# Side-chain swaps in a nanobody against a NIPSNAP domain protein

The target was a NIPSNAP domain-containing protein from Actinomycetes. Its site combined helices, strands and a loop rich in glycine, serine and proline.

Target sequence: MLAELRTYTLTADGREPMLRQFEEVSRPIFADIGIVVHGPWLRSLKKGEVFVYVAEFDSPDDRDAKWAAFREHPDWVQAQAREAASGSPGPIAAMETVELSR

Starting nanobody (VHH): QVQLVESGGGLVQPGGSLRLSCAASGFTFSGFIMTWVRQAPGKGPEWIATINNDGSADYDDSTKGRFTISRDNAKNTLYLQMTSLKPEDTALYYCAKLPKFLLDPKDIDFAYRGPGTQVTVSS

Here is the predicted structure of the unmutated complex.
Amino acid sequence: MLAELRTYTLTADGREPMLRQFEEVSRPIFADIGIVVHGPWLRSLKKGEVFVYVAEFDSPDDRDAKWAAFREHPDWVQAQAREAASGSPGPIAAMETVELSR
Amino acid sequence: QVQLVESGGGLVQPGGSLRLSCAASGFTFSGFIMTWVRQAPGKGPEWIATINNDGSADYDDSTKGRFTISRDNAKNTLYLQMTSLKPEDTALYYCAKLPKFLLDPKDIDFAYRGPGTQVTVSS
Repeated sequence: MLAELRTYTLTADGREPMLRQFEEVSRPIFADIGIVVHGPWLRSLKKGEVFVYVAEFDSPDDRDAKWAAFREHPDWVQAQAREAASGSPGPIAAMETVELSR
Repeated sequence: QVQLVESGGGLVQPGGSLRLSCAASGFTFSGFIMTWVRQAPGKGPEWIATINNDGSADYDDSTKGRFTISRDNAKNTLYLQMTSLKPEDTALYYCAKLPKFLLDPKDIDFAYRGPGTQVTVSS
């Protein structure tokens, strides 16, 4: 079993748009594909608010397959297409992904 | 309309250096995470480096220590400084804008990218 700790540093006004995207788009896709997700959590830091969640996988191959399925999911593709030509900034200023294992 | 135009590619010998530039327009450059991607003939696109809004960066292991991504938000320009170039670095190099709601900065499938600039490393 392995997990990914996913950390997103948000823009000053990023909390509500990030939560909305996560709960309305990302979480339904996680459920449909079978990606086990814990969170999200928010943390206030000196440089801004941080949005965090953990995704669990059975193996590196399971992780790769499920993220590939996520990227190809019709609801994700549709959401990305709506944003493809957008010139307006979104809620994410930075991100980091760290692999965790037992 | 989003536009990205890469430049600075060319032919160099192994061990040489190049600095790539990417001129951006049609979007609020400073508000987006930016990335460099390369594609060698007959291979799929390969992530090289990502730079966050604050200038912090992550690199693919194969180029870490040799390549430096940077940005000038005042000039709407992204840079890739390449040193110690090897024949396996030969590729078309693309500047790319990651979307507002990105899954993974290494997941380049949804990145909007320019036409690219060719880098050829040959004896």

All structures and binding effects here were computed, not measured, and may be mistaken. Numbering is sequential along each chain rather than by an antibody scheme. Each step altered the incumbent, meaning the best nanobody so far.

## 1. K100D and L103K

In CDR3, K100 touched target E83 and the target's loop, while L103 lay against target W67 and F70. The variant came out far behind in the prediction, with no reliable placement. An acid near E83, a charge in an aromatic patch, or both could have been responsible.

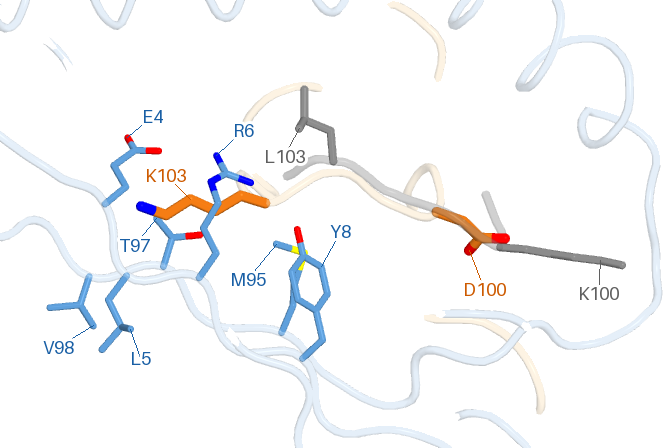
K100D and L103K, laid onto the earlier pose, with old side chains gray, new ones orange and target residues, including R6, Y8 and M95, blue. The close-ups each come from a single predicted structure, whose polar contacts are dashed; the discussion ignores those that don't recur across predictions.

## 2. N53L

N53 in CDR2 rested against target A93, sharing a backbone hydrogen bond with it. Leucine was predicted to stabilize the complex greatly and was kept. The contacts stayed the same, so they did not explain the gain, though a nonpolar side chain may have suited the alanine better.

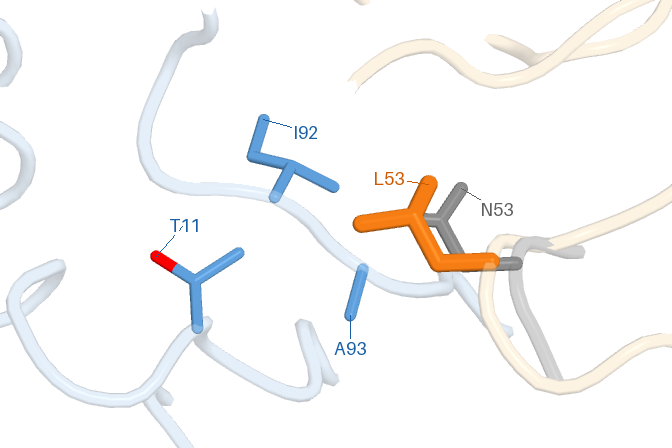
N53L beside target T11, I92 and A93.

## 3. K100P

K100 contacted target E83, P89 and G90 and hydrogen-bonded to S86 and S88. This variant was inferior by the score. Proline retained only E83, and binder T28 lost its backbone bond to target G87, suggesting a looser hold on the loop in this background.

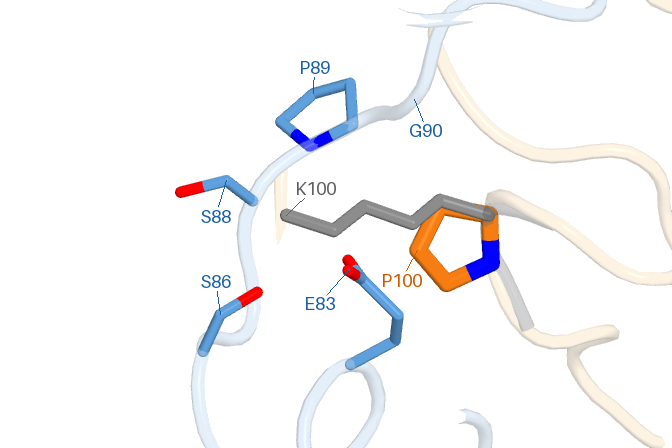
K100P with target E83, S86, S88, P89 and G90.

## 4. F110N

F110 in CDR3 covered the target's helical W76, V77 and Q80. The asparagine version was expected to be a weaker binder. N110 only grazed target R71 and W76, probably being too small and polar to replace the ring.

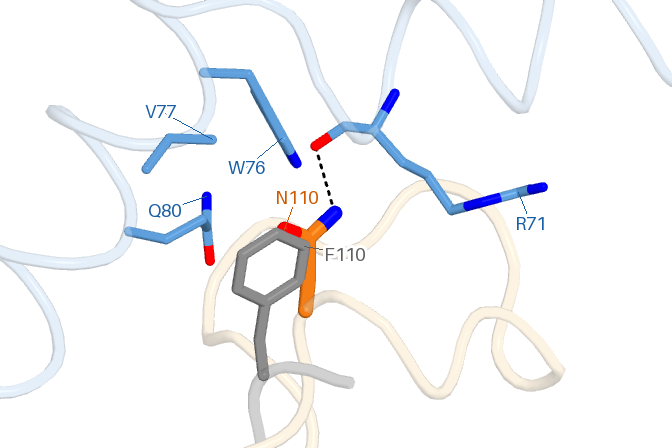
F110N near target R71, W76, V77 and Q80.

## 5. L53E and L103Q

L53 sat against target A93, while L103 met target W67, F70 and R71. The pair fell far behind in the prediction, and its binding geometry was uncertain. Both swaps put polar groups at largely nonpolar contacts, so either might have done the damage.

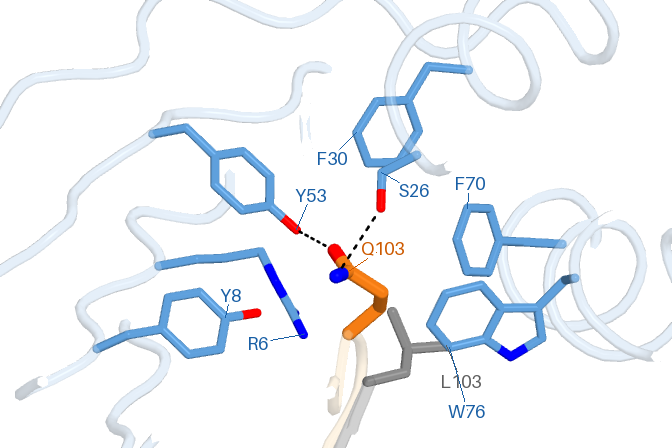
L103Q among target residues including R6, Y8, F70 and W76.

## 6. D107A

D107 in CDR3 formed a salt bridge with target R71. Alanine was predicted to destabilize the complex severely. It still touched R71, and binder D104 picked up a bridge to that arginine, but binder F110 lost target W76 and Q80. The substitute bridge apparently could not compensate.

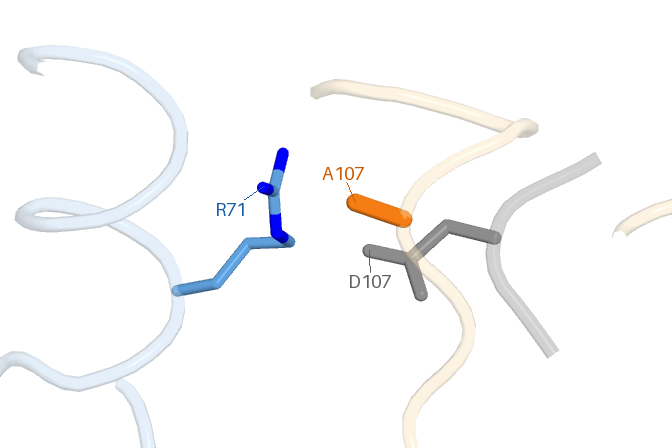
D107A next to target R71.

## 7. K97Y and F101M

In CDR3, K97 brushed target E83, A84 and S86, while F101 contacted target Q21 and P91. By the score, the result was far inferior. Y97 met A84 and M101 reached target M18, Q21, F22 and W76, but binder F27 and F32 lost loop contacts. The nanobody may have shifted at CDR1's expense.

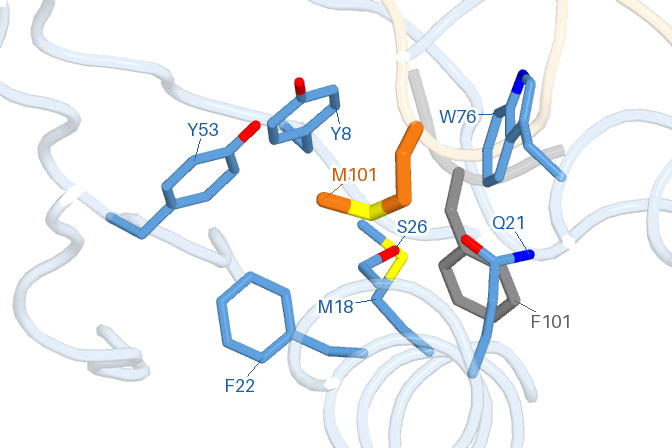
F101M near target M18, Q21, F22 and W76, with the old binder laid onto the new pose.

## 8. F32S and K100P

F32 in CDR1 lay across target G87, S88 and P89, and K100 hydrogen-bonded to the same loop. This combination was expected to be a much weaker binder. No dependable arrangement emerged, perhaps because this incumbent could not spare both loop contacts.

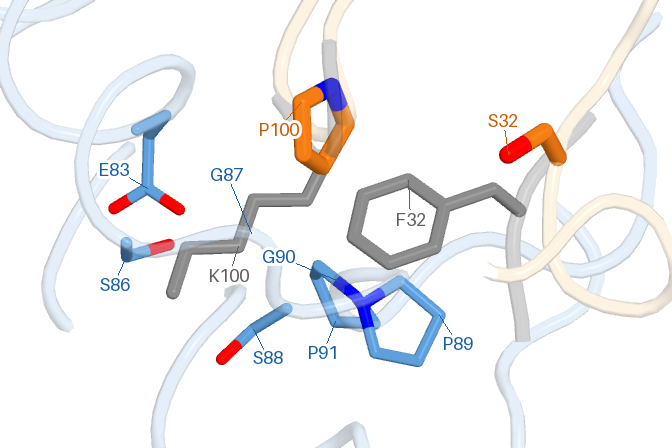
F32S and K100P with target E83 and the loop from S86 to P91.

## 9. G31L and F101N

G31 in CDR1 skimmed target P89 and G90, and F101 leaned on target Q21 and P91. The prediction put the variant far behind and could not place it reliably. Crowding by leucine and loss of the aromatic ring were both plausible causes.

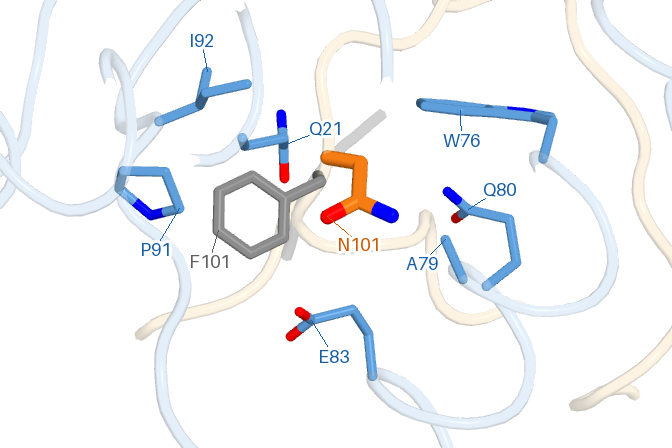
F101N with target residues including Q21, Q80, E83 and P91.

## 10. I33L and L102P

I33 in CDR1 touched target A93, and L102 in CDR3 touched target I92. The pair came out ahead in the prediction and joined L53 in the incumbent. L33 kept A93, while P102 met target M95. Binder F101 gained target M18 and binder D104 bridged to target R71, although binder F110 lost target W76. Proline may have stiffened CDR3 in a useful shape, but neither swap was tested alone.

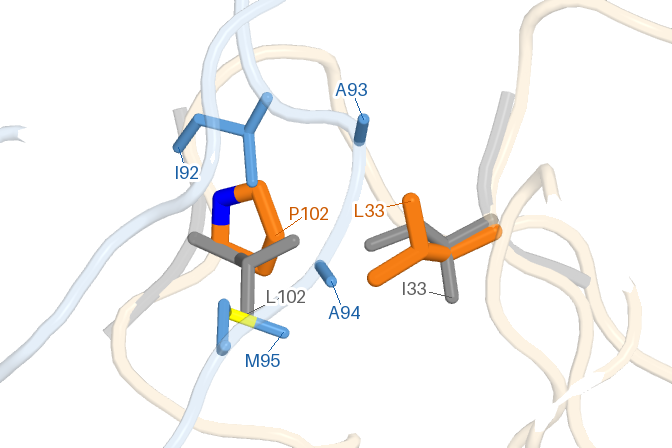
I33L and L102P along target I92, A93, A94 and M95.

## 11. G26A and D104K

G26 in CDR1 made only glancing contact with target G87, while D104 paired with target R71. Together the swaps were predicted to destabilize the complex. A26 had no lasting contact, K104 lay against target W67, and binder D107 also lost its R71 bridge. Reversing a charge beside that arginine was the likelier cause.

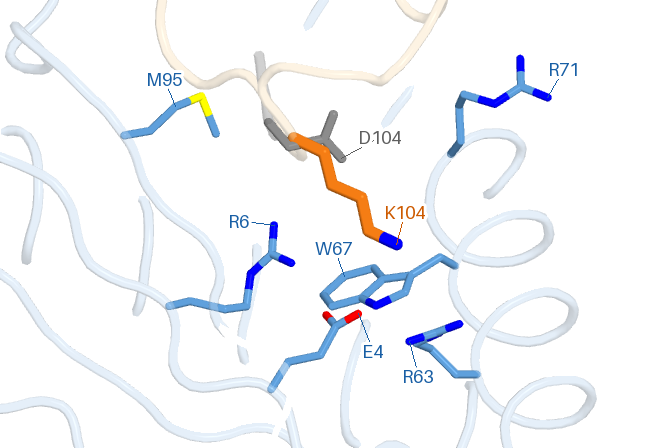
D104K near target R6, W67 and R71.

## 12. F101E and D109Y

F101 now touched target P17, M18, Q21, E83 and P91, whereas D109 in CDR3 scarcely reached target R71. A much weaker binder was expected from this pair. Y109 settled against R71 and E101 hydrogen-bonded to Q21, but the new acid sat close to E83, which lost its salt bridge with binder K100. Repulsion and lost ring contacts probably outweighed the gains.

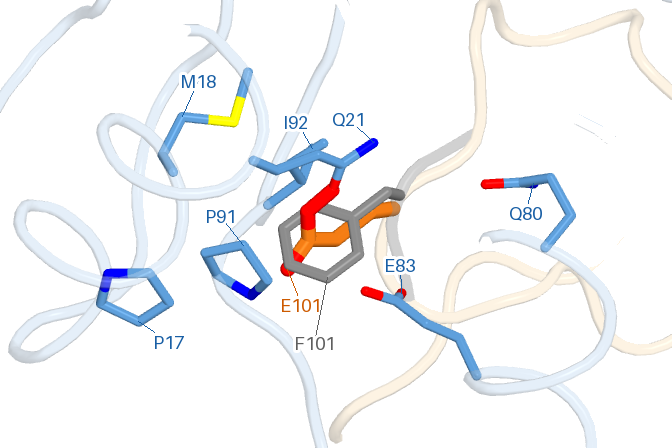
F101E among target P17, M18, Q21, E83 and P91.

## 13. F32T and L103D

F32 covered target G87 through P89. L103 contacted target W67, F70 and R71, with backbone bonds to R6 and Y8. The variant was far inferior by the score. T32 had no stable contact, and D103 stayed among the aromatics but lost the Y8 bond. Burying a carboxylate was probably costly, though its share could not be separated.

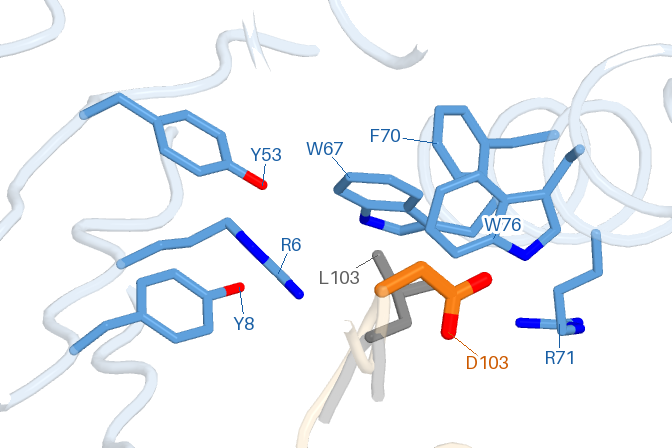
L103D with target R6, Y8, W67, F70 and W76.

## 14. F32S and K100P

The pair from step 8 was applied to an incumbent carrying L33 and P102. F32 still covered the target loop, and K100 bonded to that loop and to target E83. The prediction came out about level, and the incumbent stayed.

S32 just grazed target P89, and P100 touched target E83 and S88. Binder F27 and T28 lost loop contacts, while L33 gained target I92 and F101 a backbone bond to target Q80. The step 10 swaps may have reduced reliance on the loop.

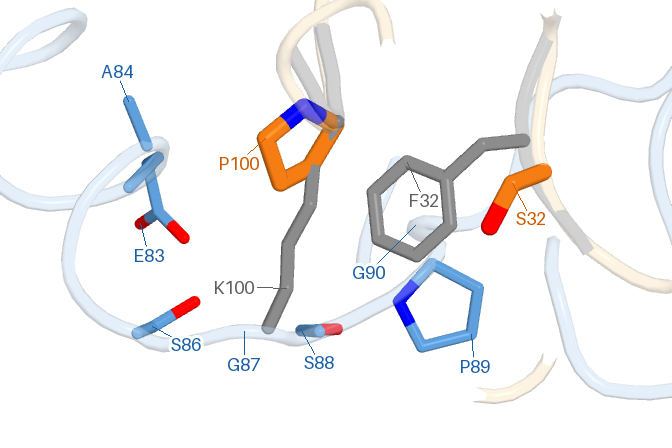
F32S and K100P beside target E83, G87, S88 and P89.

## 15. N52F and K100N

N52 in CDR2 touched target A94, while K100 held its E83 bridge and loop bonds. The variant was superior by the score and became the incumbent. F52 covered both target A94 and M95, and N100 hydrogen-bonded to target E83 and the backbone of S88 and G90. Added nonpolar contact, rearranged hydrogen bonds, or both could have helped.

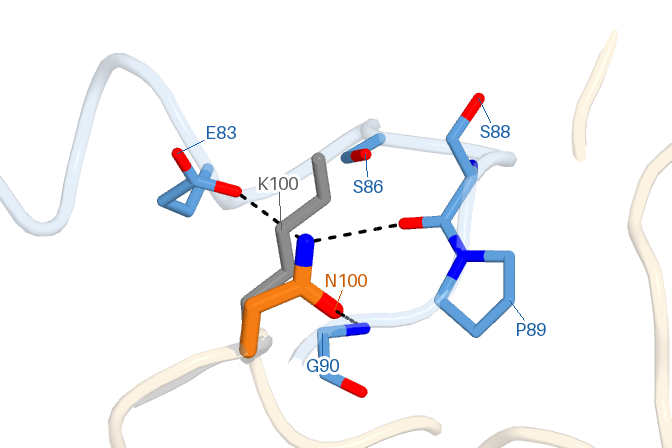
K100N with target E83, S86, S88, P89 and G90.

## 16. N100P

N100 hydrogen-bonded to target E83, S88 and G90. Proline left predicted stability essentially unchanged, so asparagine stayed. P100 merely rested against E83, suggesting that those bonds added little net benefit here, or that proline's rigidity offset their loss.

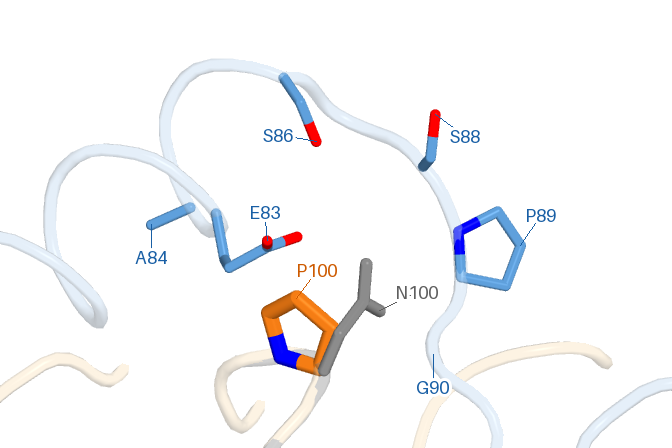
N100P near target E83, S88 and G90.

## The final design and what the predictions favored

The best design carried I33L, N52F, N53L, K100N and L102P. It came out far ahead of the start in the prediction, with a confidently modelled interface.

Final sequence: QVQLVESGGGLVQPGGSLRLSCAASGFTFSGFLMTWVRQAPGKGPEWIATIFLDGSADYDDSTKGRFTISRDNAKNTLYLQMTSLKPEDTALYYCAKLPNFPLDPKDIDFAYRGPGTQVTVSS

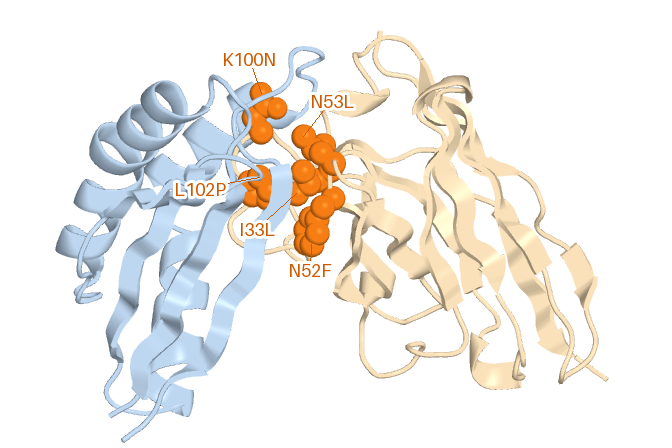
The whole final complex, with the target pale blue, the binder pale orange and side chains differing from the start as orange spheres.

Along the target strand from A93 to M95, the predictions favored nonpolar binder residues. L53 had the clearest support, while L33, F52 and P102 each arrived in paired swaps.

In CDR3, single swaps supported an acid at 107 for target R71 and a large hydrophobic ring at 110 for the helix. Paired swaps pointed, less directly, to keeping phenylalanine at 101, leucine at 103 against target W67 and F70, and an acid at 104, which finally bridged target R6 and R71.

At the target loop, the favored design used binder F32 and N100, but these positions depended on context: proline at 100 was tolerated only in backgrounds containing L33 and P102. The predictions argued against charged or polar residues at 103, an acid at 101 facing target E83, and removing the acids around target R71.